User: Which surface of this Actinomycetes carbohydrate-binding domain-containing protein does the binder, a 67-residue minibinder, cover?

Target: MVVVSAIDIFFDMTNPDRPAFAADLHVSADYGQIYIYSDAAVIEDDEDNLFLDALDDAVDSQRFVGTAGGLIDLMTPGQWNFETPMRVEVWAAEPSADTGNWSHEVDVDLDIPDGQLIFQASGGGTPIPVELPAGRYRARISGAGYTTLGHAGADGDDHYRLRLWPRANDTDPKLRRFWPGWENYS

Starting binder: SEHRFKARLDNIADVLDLIRRLRELITAEARRLGLDPDNVLASGTQDFSNYRGTQSADLDITIREKN

Predicted complex (target, then binder):
Amino acid sequence: MVVVSAIDIFFDMTNPDRPAFAADLHVSADYGQIYIYSDAAVIEDDEDNLFLDALDDAVDSQRFVGTAGGLIDLMTPGQWNFETPMRVEVWAAEPSADTGNWSHEVDVDLDIPDGQLIFQASGGGTPIPVELPAGRYRARISGAGYTTLGHAGADGDDHYRLRLWPRANDTDPKLRRFWPGWENYS
Amino acid sequence: SEHRFKARLDNIADVLDLIRRLRELITAEARRLGLDPDNVLASGTQDFSNYRGTQSADLDITIREKN
């Protein structure tokens, strides 16, 4: 396997308010979408419907983050062929709610049975893999920097954070914070 | 000062198992160095290997005292 993005160890024996592991990545987005998935968890027998189903879930639910068959479809206000910062964190338990500068935030389940998480733009871009502990996670996806006007491209200020922690139960997706600018997209 | 060491963990069951075993490794290394295990920070990298559903990690860890 060619070297993939490694997730760093952060370990303060006395501070529960830090993630156990973190990585700062740049990931690609296109067609207003970033796919987030593990190959080992995705049902392969109807791949095209899977992508459309996840997009439909994102839009129909008005969460602008959708799920289908183990695939997450993260919608971005930026539409075409851009790279965006993505911070990935792995936590031992659900982190405390923060009141930071995040504009949009959604919780969804995410399975990573092979310990390889993939970020990939819609439209067939190069997948960006990240290795992390295998497991069944709850994922908190946060986005900000959404106030830029016009076509996003390389000139957007979008940035994202993915927080993962082990889940005890399967839970429906949950919209935690809604960016009002999405009203222009529906 | 900073102290670097390497270790390998085999048969990692989940993220909680990994965290517990990292705590044990860091505590043991701090004691070996004459440091207080409750007053250290650790950072580093991990290189996972997955084989037939079994996960292992090669670790490269740096320990330093807080403050």

Reply: It covers a largely hydrophobic patch of strands and loops. The binder's second strand pairs with the target strand carrying I9 and F11, its first helix lies over target F11, F21 and P133, and its F48 and Q55 meet the target loop around L132. All structures and outcomes here are computed predictions, not measurements.

User: Each trial edits the parent sequence, the best binder so far. If S43G/Q46A/Q55F were the only difference, would binding remain the same?

Reply: No, it is predicted to decrease. In the parent's strands, S43 grazes target I9, Q46 rests on target I7, I9 and F21, and Q55 hydrogen-bonds to the backbone of target L132 and A134. The variant has no reliable pose. Glycine may loosen the strand, alanine covers less surface, and phenylalanine's side chain cannot make those bonds, but their effects are inseparable here.

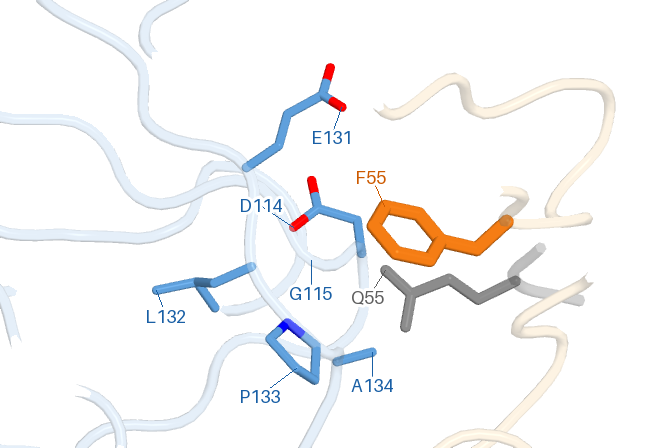
Q55F, overlaid on the parent's pose near target L132, P133 and A134, with the old side chain gray, the new orange and target residues blue. In every panel, a dashed line is a polar contact in that particular model; the text follows the consensus of the predictions, so the two can differ.

User: What happens to binding in the I26P/F48Y/Q55H variant?

Reply: It likely drops sharply, and no dependable pose emerges. The parent's I26 touches target F11 from the helix, and its F48 lies against target E131, L132 and P133. Proline could disrupt the helix, tyrosine adds a hydroxyl, and histidine may miss Q55's hydrogen bonds; any could contribute.

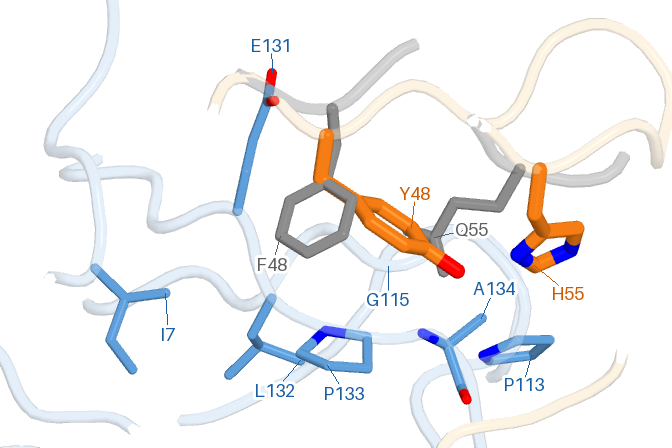
F48Y and Q55H, overlaid on the parent's pose near target I7, E131, L132, P133 and A134.

User: Does L16A/Q46K/F48Y show enhanced affinity over the parent sequence?

Reply: No, predicted affinity is diminished. Binder L16, in the helix, only brushes target A92 and P166, while lysine at 46 would bring a charge toward hydrophobic target I7, I9 and F21. The pose is uncertain, so that mismatch is only a possible cause.

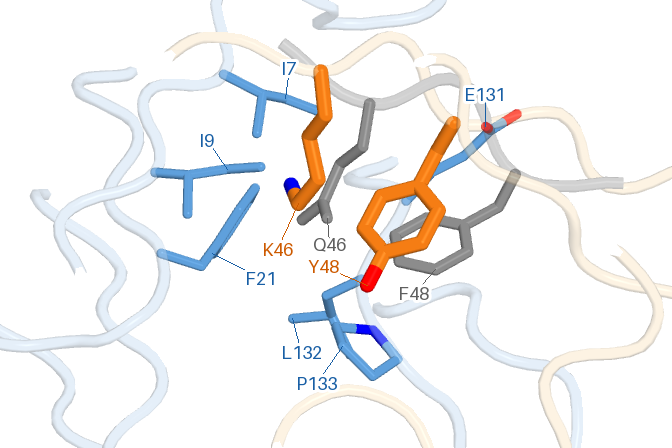
F48Y and Q46K beside target I7, I9, F21 and P133.

User: With I26V alone, would binding remain the same?

Reply: Yes, it is expected to stay about the same. Valine keeps the helix's contact with target F11, suggesting isoleucine's extra carbon adds little. The starting binder remains the parent.

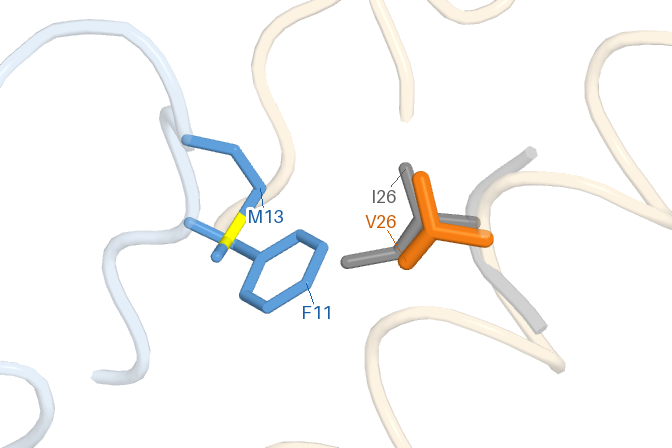
I26V beside target F11 and M13.

User: What happens to binding with I19M?

Reply: It likely stays put. From the helix, isoleucine reaches target F11, A20, F21 and A92; methionine keeps the alanines but loses the aromatic rings. The contacts do not explain why this costs so little, and the edit is not kept.

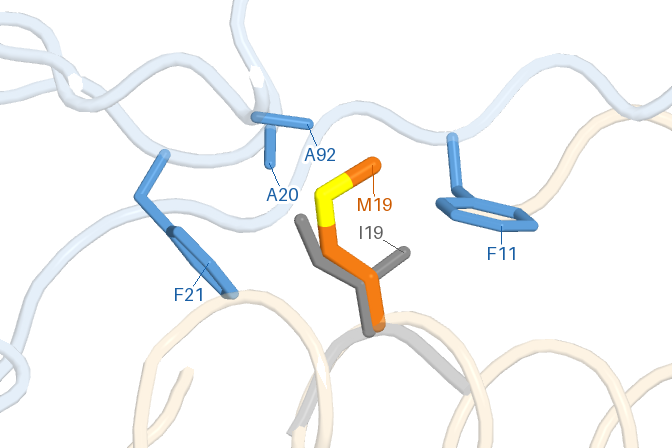
I19M beside target F11, A20, F21 and A92.

User: Does R20E show enhanced affinity?

Reply: Yes, predicted affinity is enhanced, and R20E joins the parent sequence. Neither residue at this helix position touches the target steadily. Binder N50 trades its hydrogen bond to the backbone of target D114 for one to target E131, but the contacts offer no clear reason for the gain.

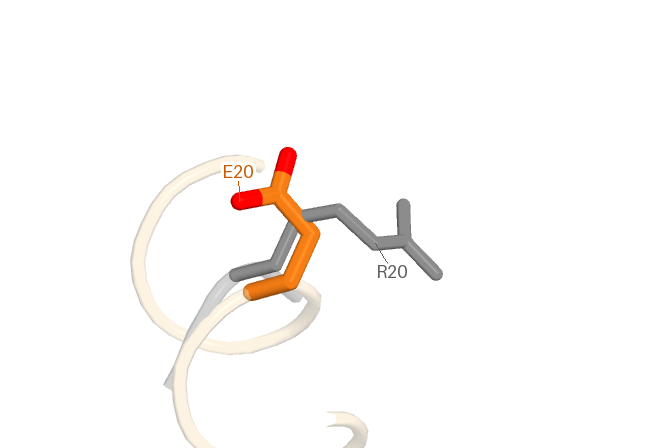
R20E, with no target residue close enough to draw.

User: If I61M were the only change, would binding hold?

Reply: No, it is predicted to decrease. In the third strand, methionine settles against target I9, which isoleucine only skims. However, binder I19 loses target F21, and binder N50 returns from target E131 to D114. Branched isoleucine suits strands and may support the binder's fold better.

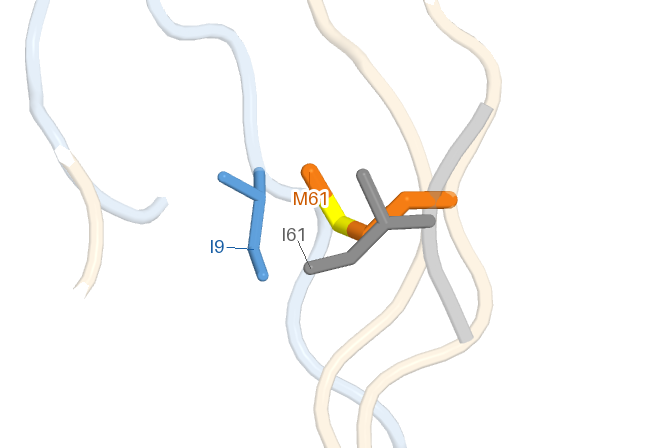
I61M beside target I9.

User: What happens with L16K/Q55I/K66E?

Reply: Binding likely goes down. Binder L16 here packs against target A92 and P166, whereas lysine just grazes P166. Isoleucine at 55 keeps target P133 but loses the hydrogen bonds to target L132 and A134. Loop residue K66 gives up a salt bridge with target D12 and a hydrogen bond to target T14, and glutamate may repel D12. Binder F48 also loses target E131. No single edit can be blamed.

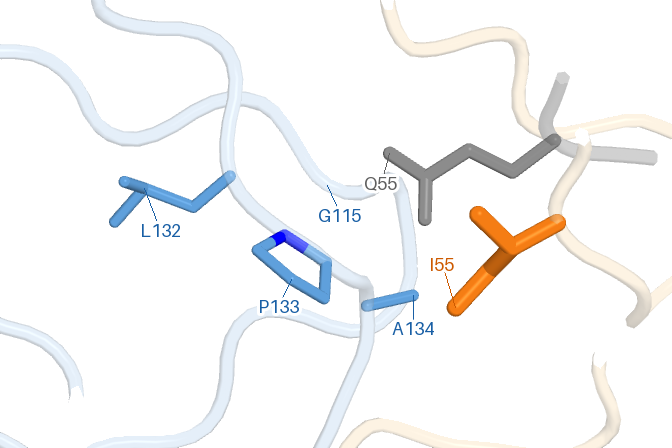
Q55I beside target L132, P133 and A134.

User: Does Q46V show enhanced affinity?

Reply: Yes, it is enhanced in the prediction, so Q46V is carried forward. Valine still packs against target I9 and F21, while its backbone hydrogen bond moves from target I7 to I9, and binder I19 loses target F21. A compact, nonpolar, strand-favoring residue plausibly suits this hydrophobic spot better than glutamine.

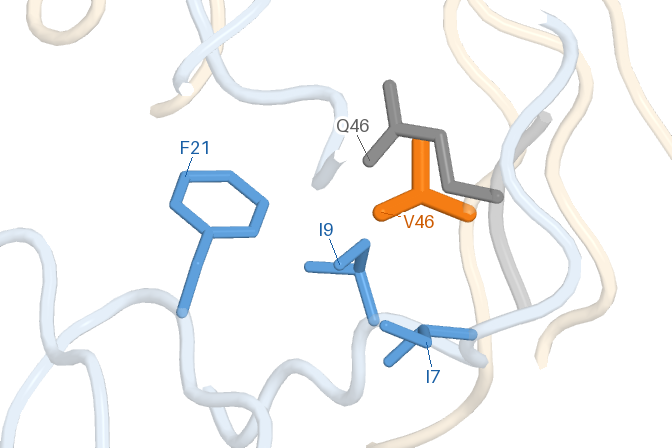
Q46V beside target I7, I9 and F21.

User: With A42T/G44R/F48L, would binding remain the same?

Reply: No, a large decrease is predicted. In the current parent, A42 and G44 pair backbone to backbone with target M13 and F11. Both bonds vanish as the pose shifts: threonine only brushes target F10, and arginine bonds to the backbone of target P19. Leucine keeps F48's partners and adds target F21. Broken strand pairing seems a likely cause, though no edit is isolated.

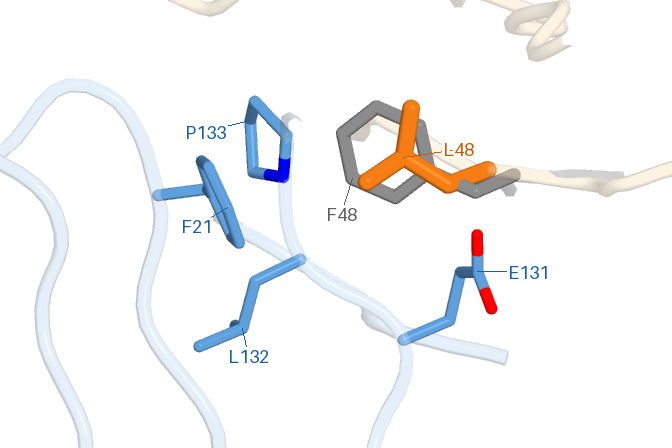
F48L near target F21, E131, L132 and P133, with the old binder overlaid on the new pose.

User: What happens to binding with F48E?

Reply: It likely falls steeply. Glutamate abandons target E131, L132 and P133, instead touching target I7 and pairing with the backbone of target S5. Binder L18 and V46 both lose target F21. The ring's nonpolar packing probably anchors this end of the strand, and a negative charge may also be unwelcome beside target E131.

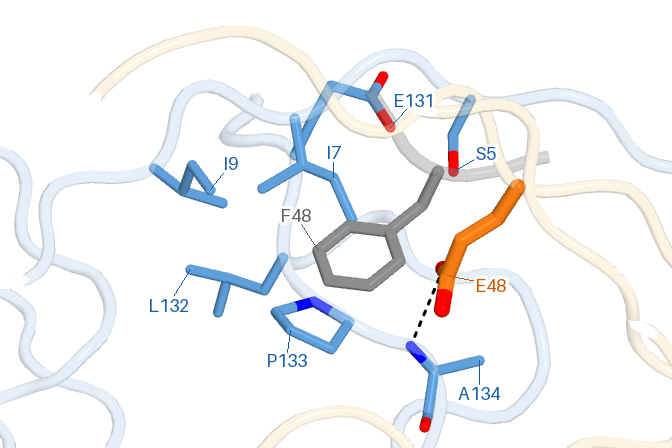
F48E with target S5, I7, E131, L132 and P133.

User: Does S43N/I61A show enhanced affinity?

Reply: No, predicted affinity is greatly diminished, with no trustworthy pose. In this parent, S43 skims target F11 and D12, and I61 packs against target F11. Alanine removes hydrophobic bulk and asparagine is a weaker strand former, so either might undermine the binder's sheet.

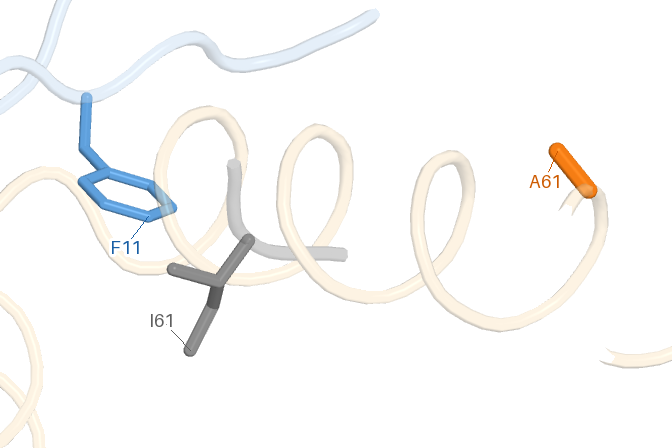
I61A, overlaid on the parent's pose beside target F11.

User: If F48K were the only difference, would binding be unchanged?

Reply: No, it is expected to decrease greatly, and the pose becomes uncertain. Lysine might seem a partner for target E131, yet both charges fare badly at 48. Losing the ring against target L132 and P133 is the likelier shared explanation.

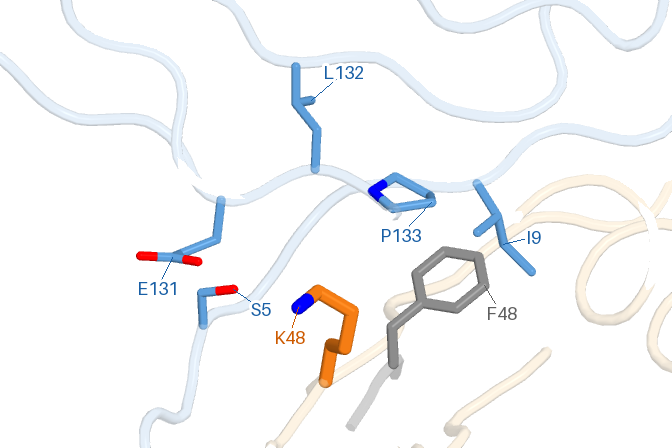
F48K near target E131, L132 and P133.

User: What happens with I26V/D47S?

Reply: Binding likely goes up, and both edits enter the parent sequence. Binder 26, now facing target M13, makes lighter contact as valine, while binder L59 gains target F11. Strand position 47 has no steady contact either way. I26V alone was neutral in an earlier parent, which hints at D47S, perhaps through removing a charge near an acidic target, but D47S is never tested alone.

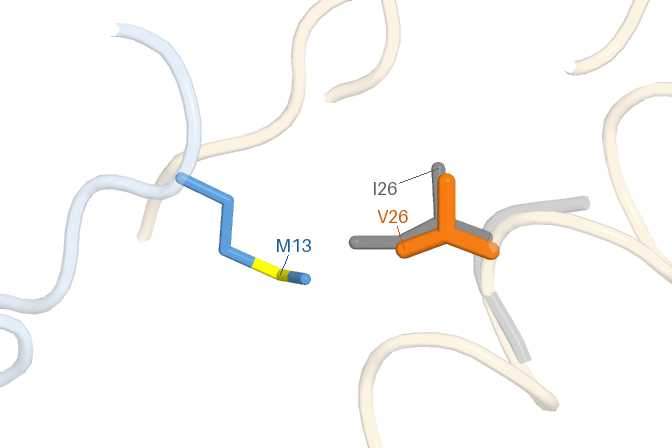
I26V beside target M13.

User: Does G44Y/V46L show enhanced affinity?

Reply: No, modelled affinity is diminished. Tyrosine reaches target I7, F11 and F21, but the strand slides: the backbone partner of binder 44 changes from target F11 to I7, and that of binder 46 from target I9 to S5. Leucine keeps target F21, while binder A42 loses its pairing with target M13. The added bulk may not fit the parent's alignment.

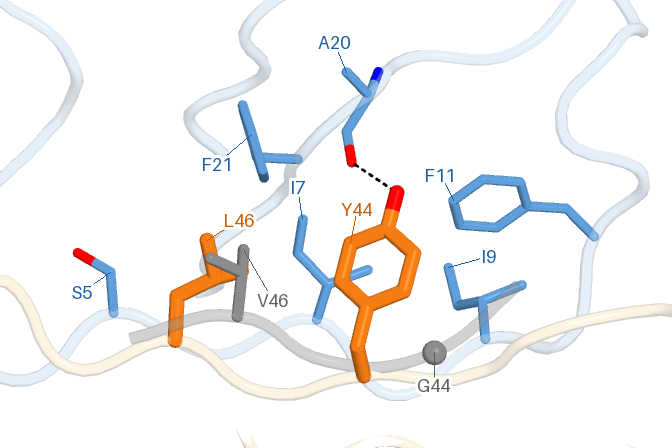
G44Y and V46L with target S5, I7, I9, F11 and F21.

User: With only N50V, would binding remain the same?

Reply: Yes, it is predicted to be about the same. This strand asparagine hydrogen-bonds to the backbone of target D114, which valine merely brushes, so that bond seems dispensable. The parent keeps N50.

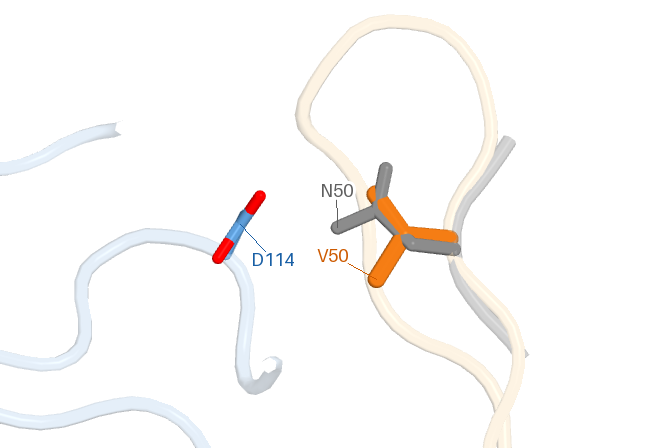
N50V beside target D114.

User: What happens with V15I/L18M/A42V?

Reply: Binding likely goes up, and all three are kept. The pose shifts. In the helix, isoleucine keeps target V90, P133 and P166, trades target F21 for Y137, and gains a backbone bond with target A134. Methionine spans target F21 and P133, where leucine meets only F21. Valine at 42 pairs and packs with target F11 instead of M13. Slightly larger nonpolar side chains may fill the patch better, but the credit belongs to the set.

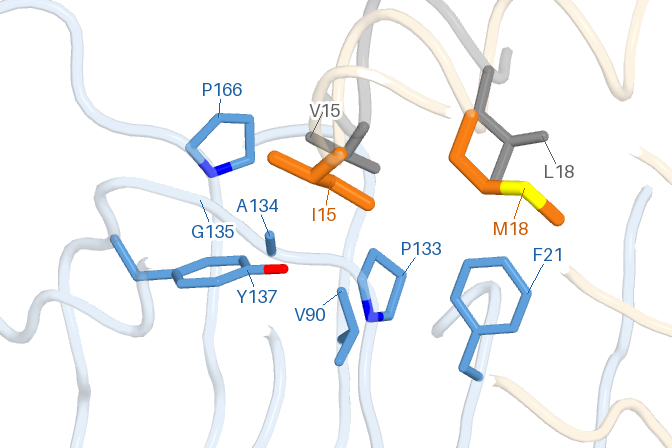
V15I and L18M with target F21, V90, P133, Y137 and P166.

User: Does T27Y show enhanced affinity?

Reply: No, predicted affinity is comparable. Tyrosine reaches from the helix to rest on target M13, which threonine hardly touches. That added contact brings no evident benefit, so T27 stays.

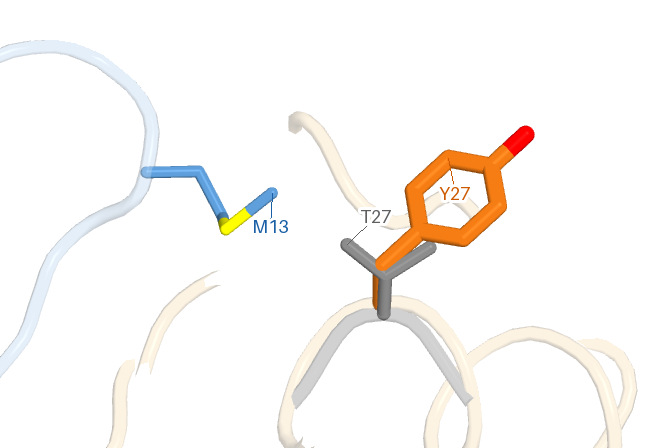
T27Y beside target M13.

User: Which design comes out best overall?

Reply: The one carrying V15I/L18M/R20E/I26V/A42V/Q46V/D47S, which is predicted to bind far better than the start, with a confidently modelled interface.

Final binder: SEHRFKARLDNIADILDMIERLRELVTAEARRLGLDPDNVLVSGTVSFSNYRGTQSADLDITIREKN

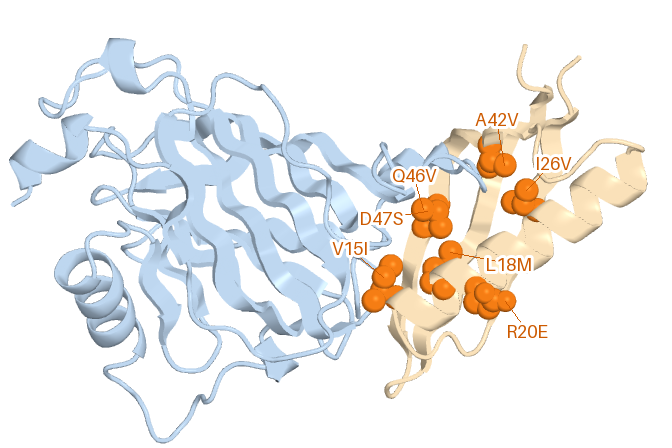
The final complex, with the target pale blue, the binder pale orange and side chains that differ from the start as orange spheres.

User: What does this target want from a binder?

Reply: The predictions favor a paired strand flanked by hydrophobic packing. Binder V42, G44 and V46 bond to the backbone of target F11, I9 and I7, with compact valine preferred over glutamine at 46. Position 48 appears most demanding: it favors phenylalanine against target F21, L132 and P133.

In the helix, they favor medium-sized nonpolar residues: I15 by target V90, Y137 and P166, M18 over target F21 and P133, and L22 on target I9 and F11. Isoleucine is preferred at strand position 61. Binder Q55, bonding to the target loop, and K66, pairing with target D12, look worth keeping, although neither is changed alone. E20 and possibly S47 help without steady contact, while 19, 27 and 50 tolerate the replacements tried.

The predictions argue against either charge at 48 and, from combined edits only, against bulk at 44, proline in the helix and alanine at 61.